The target is the archaeal DNA-directed RNA polymerase subunit Rpo4.

Target sequence: MAKYLTLAEVKDILREENEKRDLNSLQKSALAHAEEFAKLSAEDSRKLVEELMQLDFVDERHAVKIADILPIHPDQVRVLYTKEKIVLPPEDIKKILDIVAKYI

Starting binder sequence: SELALEDLDEEERSSAMGIAILPVPAEDGDDGDYEFVVVAILKGGTTAFLITDEDELEEFLDYFEEADNKEVKKVVKEAKKELKKEIKELR

Predicted complex (target, then binder):
Amino acid sequence: MAKYLTLAEVKDILREENEKRDLNSLQKSALAHAEEFAKLSAEDSRKLVEELMQLDFVDERHAVKIADILPIHPDQVRVLYTKEKIVLPPEDIKKILDIVAKYI
Amino acid sequence: SELALEDLDEEERSSAMGIAILPVPAEDGDDGDYEFVVVAILKGGTTAFLITDEDELEEFLDYFEEADNKEVKKVVKEAKKELKKEIKELR
Repeated sequence: MAKYLTLAEVKDILREENEKRDLNSLQKSALAHAEEFAKLSAEDSRKLVEELMQLDFVDERHAVKIADILPIHPDQVRVLYTKEKIVLPPEDIKKILDIVAKYI
Repeated sequence: SELALEDLDEEERSSAMGIAILPVPAEDGDDGDYEFVVVAILKGGTTAFLITDEDELEEFLDYFEEADNKEVKKVVKEAKKELKKEIKELR
């Protein structure tokens, strides 16, 4: 059973564990990456994921990517769906951006 | 879930540059039960998971090895090696 994690959540988990014991070099690299790119608190990032997933067309994978990126422009949303060959209607993109705007 | 593993396509798996695995004690589990924070650094970005089942973790790692890419096989081998060492020290 797997659950997607936001970079903010990864950051908190790795920092908490590093207080108890040394991280290996792979784990240190992951922490450095998460520290550079995480923008929200872990709590707010998870809340954003959950709110995005209220939309029928947003699954956990995309919700987490959106929460990590915090898109402010439609093109940033479109890029996330390009590999799935899904073209979101403009109204659905707006719903995503409106939700994200609450957290910026 | 099993769907999370299928979300990574062959191109993404072939792009893996690093896989970090952090075993953490399971919140609701017995002593010695571990969950795994997995951070996969891919060409297209970083993807992270909490995997609660050792069999699912093994399946996840095997999925990357199926990419038939020497660099990815090295990444998975290193991740498995470090995990075995870390679990041994935690137990």

All structures here are computed, and their consequences for binding are predictions that no experiment has checked.

## Design 1

Binder strand residue Ile19 grazes target Leu26, while binder Val37 rests against target Leu5 and Ile13. What do Ile19Leu and Val37Phe do?

The pair is predicted to weaken binding, so the starting design remains the running best. Both positions keep their partners, leaving the decline unexplained by contacts.

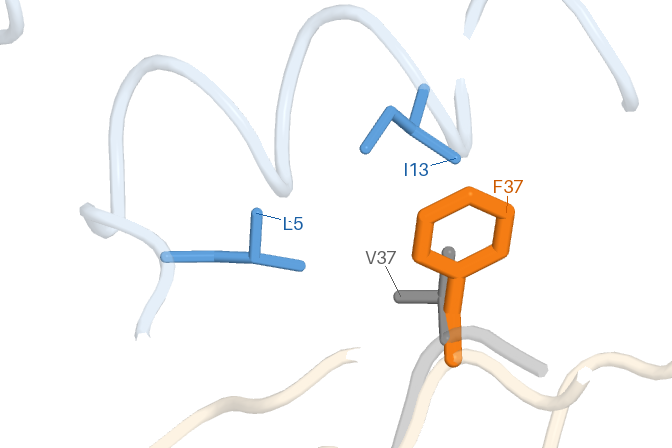
Val37Phe beside target Leu5 and Ile13, with the old side chain gray, the new one orange and target residues blue. Only one of the repeated predictions is pictured each time, with dashes for its possible hydrogen bonds; a bond that most other predictions lack is treated as absent in the text.

## Design 2

On the binder's helices, Glu12 forms a salt bridge with target Arg61, while Glu86 forms one with target Arg21 and hydrogen-bonds to target Gln27. How do Glu12Asp and Glu86Ala fare?

The design is inferior by the score and is dropped. Asp12 pairs with target Lys83 instead, and Ala86 makes no lasting contact. Losing the polar interactions at position 86 is the likelier cost.

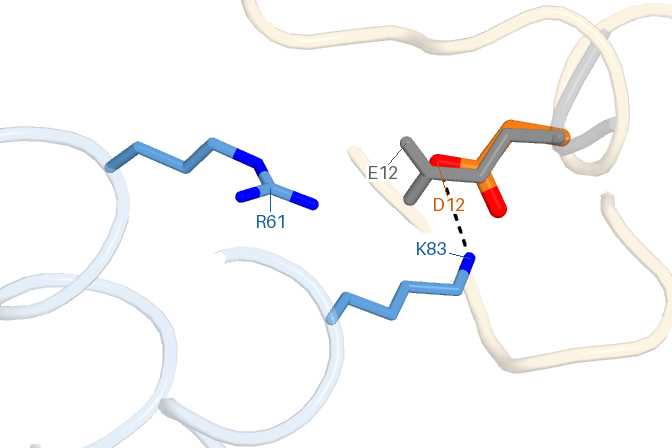
Glu12Asp with target Arg61 and Lys83.

## Design 3

Binder strand residue Val24 brushes target Ile13 and Glu17, and binder Phe49 lies against target Tyr4. What comes of Val24Leu with Phe49Tyr?

The modelled interaction gets stronger, making this the running best. Leu24 settles against Glu17, Tyr49 stays on Tyr4, and binder Ala48 gains packing with target Leu5. Closer packing may outweigh binder Glu12 losing its bridge to target Arg61, though neither substitution is tested alone.

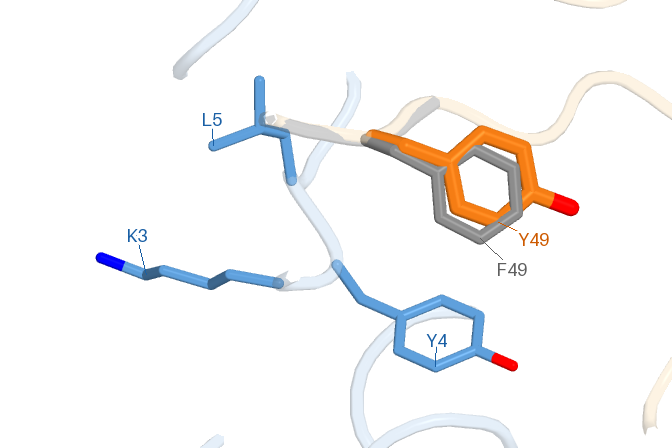
Phe49Tyr with target Lys3, Tyr4 and Leu5.

## Design 4

In the binder's third helix, Ala79 skims target Leu26, while Glu86 pairs with target Arg21 and hydrogen-bonds to target Asn24 and Gln27. What follows from Ala79Gly and Glu86Arg?

Together they are predicted to be harmful and are discarded. Arg86 keeps the Gln27 bond but puts a positive charge beside Arg21, which loses its backbone hydrogen bond with binder Pro23. Repulsion is a plausible cause, and glycine may also loosen the helix.

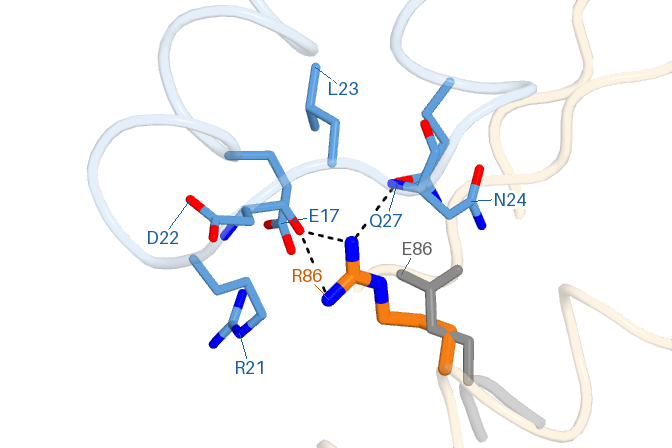
Glu86Arg near target Arg21, Asp22, Asn24 and Gln27.

## Design 5

The binder's first strand sets Ile19 at the edge of target Leu26 and Leu22 against target Leu14 and Glu17. How does it respond to Ile19Glu and Leu22Met?

Predicted binding weakens, and the running best stands. Met22 additionally reaches target Arg21 and Gln27, Glu19 stays peripheral, and binder Ala4 leaves target Tyr4. These contacts offer no clear explanation.

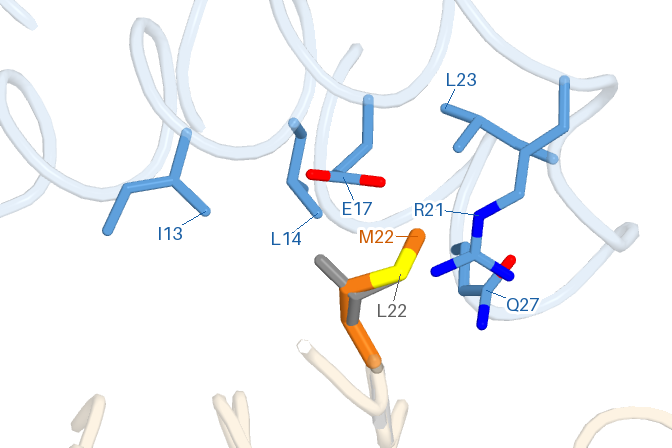
Leu22Met among target Leu14, Glu17, Arg21 and Gln27.

## Design 6

Binder loop residue Ala4 touches target Tyr4, and Ala48, in the binder's third strand, pairs backbone to backbone with target Leu5. What happens with Ala4Phe and Ala48Phe?

The modelled interaction gets weaker, so neither is kept. Phe4 adds a backbone hydrogen bond to Tyr4, but the Leu5 pairing passes to binder Tyr49 and nearby packing is lost. A bulky ring at position 48 probably pushes the strand out of register.

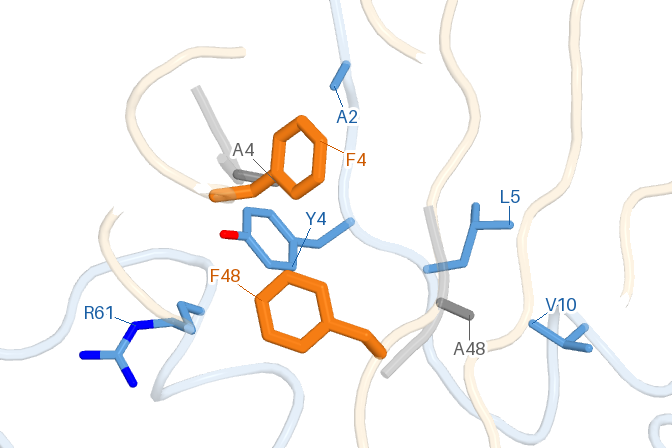
Ala48Phe and Ala4Phe with target Tyr4, Leu5, Val10 and Arg61.

## Design 7

Binder loop residue Asp7 has packing and hydrogen bonds with target Tyr4 and Arg61, and binder Tyr49 also leans on Tyr4. What is the effect of Asp7Glu and Tyr49Leu?

The pair is predicted to be harmless but brings no gain, and is not retained. Glu7 has no steady partner, Leu49 still meets Tyr4, and binder Ile41 gains target His33. The loop contacts appear replaceable.

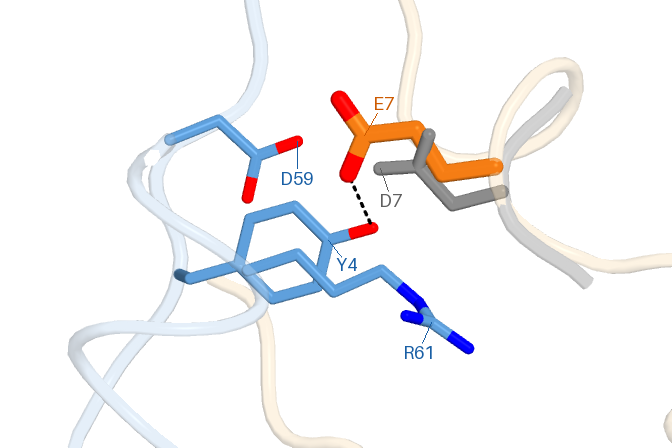
Asp7Glu near target Tyr4, Asp59 and Arg61.

## Design 8

In the running best, binder Glu12 pairs with target Lys83, Leu22 meets target Leu14 and Glu17, Ile51 grazes target Met1 and Ala2, and Glu86 engages target Arg21, Asn24 and Gln27. Where do Glu12Asp, Leu22Gln, Ile51Phe and Glu86Asp lead?

The design is superior by the score and becomes the running best. Gln22 preserves the packing while its amide adds a hydrogen bond to Gln27, and Phe51 rests on Ala2. Asp12 holds Lys83, and Asp86 keeps both hydrogen bonds without the Arg21 salt bridge. The added contacts may explain the gain, but the credit cannot be divided.

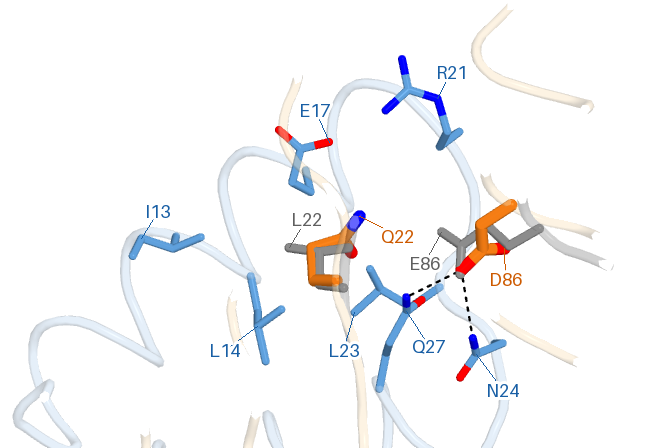
Leu22Gln and Glu86Asp with target Leu14, Glu17, Arg21, Asn24 and Gln27.

## Design 9

On the binder's strands, Ala20 sits against target Leu26, and Thr46 touches and hydrogen-bonds to target His33. What do Ala20Ser and Thr46Arg bring?

They are predicted to weaken binding greatly and are rejected. The binder can no longer be placed reliably, so its contacts are unknown. Serine may suit the nonpolar leucine poorly, or arginine may be too long to replace threonine.

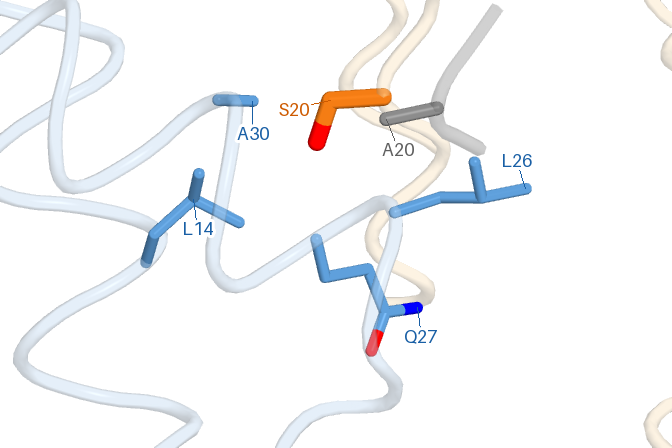
Ala20Ser, overlaid on the earlier design's pose, with target Leu14, Leu26, Gln27 and Ala30.

## Design 10

Binder Asp7 contacts target Arg61, while binder Ala20, Glu78 and, marginally, Ile19 meet target Leu26. How do Asp7Asn, Ile19Thr, Ala20Glu and Glu78Asp perform?

This design is far inferior by the score and is set aside. No trustworthy arrangement of the complex emerges. Forcing a charged Glu20 against Leu26 is one possible cause among several.

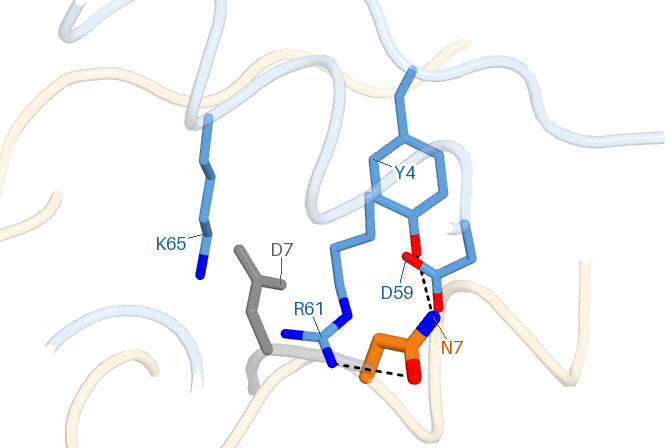
Asp7Asn with target Tyr4, Asp59, Arg61 and Lys65.

## Design 11

Binder Gln22 lies against target Leu14 and Glu17 and bonds to target Gln27, whereas binder loop residue Thr52 has no regular partner. What changes with Gln22Leu and Thr52Glu?

Predicted binding is about the same, and the running best stays. Leu22 gives up the Gln27 bond and binder Leu24 loses its packing, but Glu52 bonds to the backbone of target Met1 and binder Asp86 pairs with target Arg21. Gains and losses may cancel.

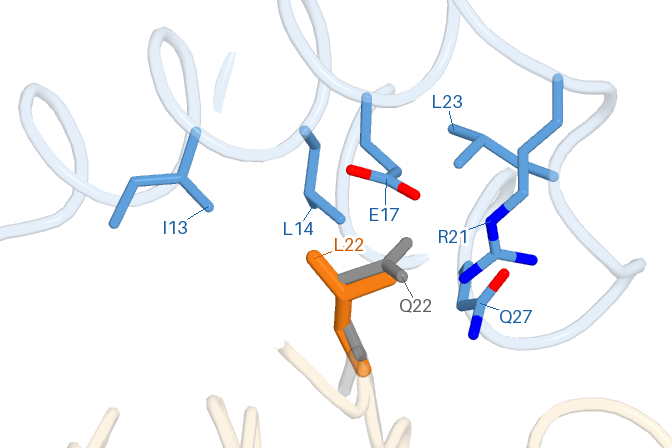
Gln22Leu with target Leu14, Glu17 and Gln27.

## Design 12

Binder Gln22 still engages target Leu14, Glu17 and Gln27. What if Gln22Leu comes with Glu78Arg, at a binder helix position touching target Leu26?

The score is essentially level, so neither is adopted. The trade around position 22 recurs, and Arg78 keeps Leu26 while hydrogen-bonding to target Ser25. Leucine and glutamine both seem to fit position 22.

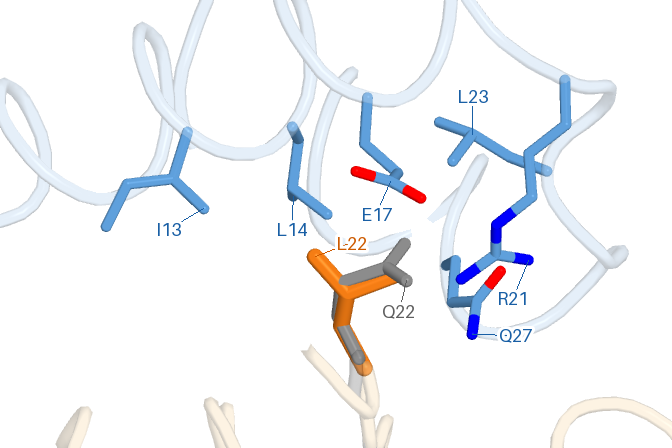
Gln22Leu amid target Ile13, Leu14, Glu17, Arg21 and Gln27.

## Design 13

Binder Ile21 and Gln22 bond to target Gln27, with Gln22 also covering target Leu14 and Glu17. Binder Leu50 meets target Lys3 and Leu5, and binder Glu82 meets target Asn24 and Leu26. What results from Ile21Met, Gln22Ala, Leu50Ile and Glu82Ala?

The set is predicted to be harmful and is dropped. Met21 and Ile50 preserve their contacts, but Ala22 touches only Gln27 and Ala82 hardly reaches its partners. Packing lost by shortening these side chains is the likely cost.

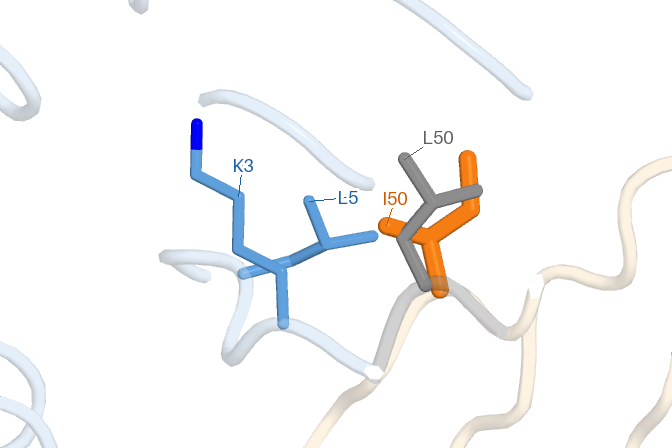
Leu50Ile beside target Lys3 and Leu5.

## Design 14

Binder Asp7 rests on target Arg61, and binder Ile21 makes a backbone hydrogen bond to target Gln27. How do Asp7Trp and Ile21Thr turn out?

The modelled interaction gets weaker, leaving the running best in place. Trp7 adds target Tyr4 and Thr21 keeps the bond, while binder Leu90 loses target Arg21. The cause is not evident from these contacts.

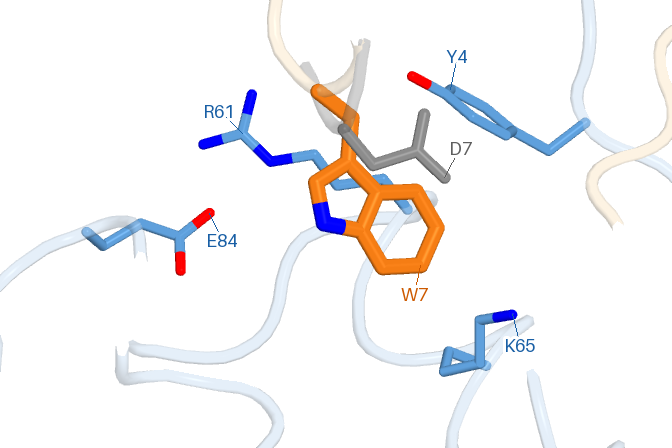
Asp7Trp with target Tyr4, Arg61, Lys65 and Glu84.

## Design 15

The binder's own Leu5, in a loop, has no persistent target contact, and its Glu78 lies on target Leu26. What do Leu5Val and Glu78Arg do?

They are predicted to be harmless, with no advantage, and are not carried forward. Val5 remains unengaged, while Arg78 again touches Leu26 and bonds to target Ser25. A long side chain of either charge seems to serve here.

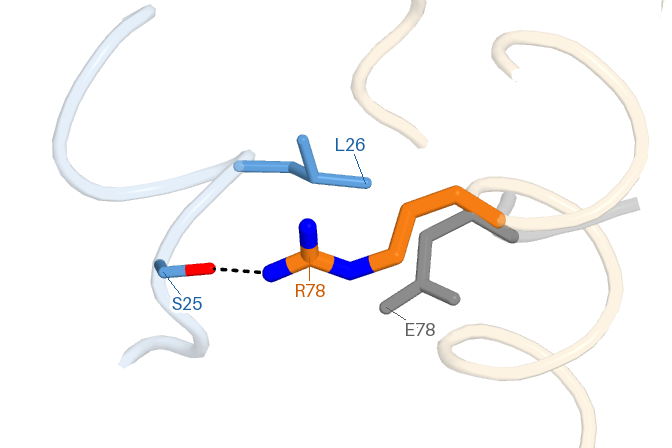
Glu78Arg beside target Ser25 and Leu26.

## Design 16

Binder Ile19 only skims target Leu26, while Val37, in the binder's second strand, nestles against target Leu5 and Ile13. What about Ile19Val with Val37Trp?

The pair is predicted to weaken binding sharply and is discarded. Val19 stays marginal, and Trp37 loses steady contact with the target. Tryptophan is probably too large for this site, consistent with the decline in the Phe37 design.

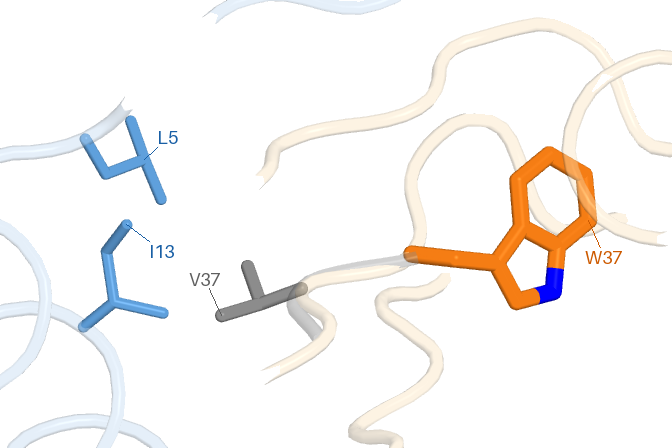
Val37Trp with target Leu5 and Ile13.

## Design 17

Binder Leu3 lacks a stable partner, Ala48 pairs with the backbone of target Leu5, Phe51 touches target Ala2, and Glu56 bonds to target Met1. How do Leu3Met, Ala48Val, Phe51Tyr and Glu56Asp fare?

The modelled interaction gets much weaker, and none is kept. Val48 loses the Leu5 pairing and, like Met3, merely brushes target Tyr4. Tyr51 now pairs with the backbone of target Lys3, and Asp56 bonds to Met1 and Ala2. As with Phe48, a larger residue seems to shift the strand, though its effect is not isolated.

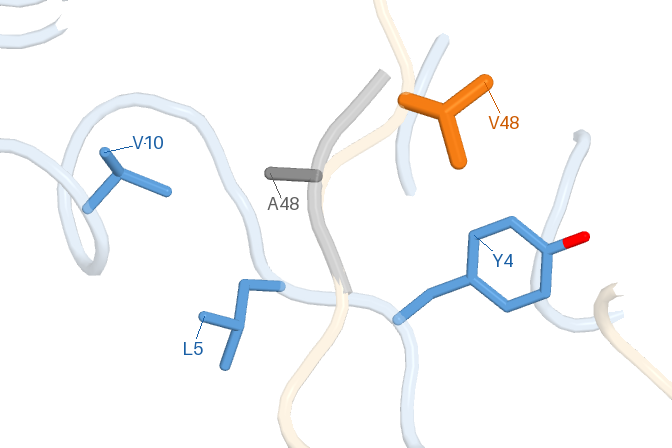
Ala48Val with target Tyr4, Leu5 and Val10.

## What does Rpo4 want from a binder?

The best overall is design 8, carrying Glu12Asp, Leu22Gln, Val24Leu, Phe49Tyr, Ile51Phe and Glu86Asp, and its interface is confidently predicted.

Final binder sequence: SELALEDLDEEDRSSAMGIAIQPLPAEDGDDGDYEFVVVAILKGGTTAYLFTDEDELEEFLDYFEEADNKEVKKVVKEAKKELKKDIKELR

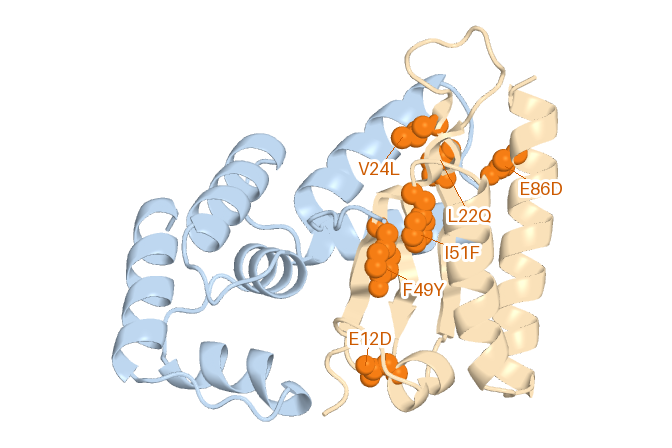
The final complex, with the target pale blue, the binder pale orange and side chains that differ from the start as orange spheres.

The predictions favor a binder strand running along the target's N-terminus, with binder Ala48 and Leu50 paired to the backbones of target Leu5 and Lys3. Compact binder residues fit nearby: Val37 on target Leu5 and Ile13, Val39 on target Val10 and Ala30, Ala20 on target Leu26, and Thr46 on target His33.

Around this core, they favor glutamine or leucine at binder position 22, tyrosine or leucine at 49, and an acidic residue at 86 near target Arg21, Asn24 and Gln27. Binder Leu24 and Phe51 add packing, and position 78 accepts either charge.

Because substitutions always come in groups, these preferences are inferences. The predictions argue against enlarging binder positions 37 and 48, placing polar residues at 20 or arginine at 46, trimming 22 and 82 to alanine, and removing or reversing the charge at 86.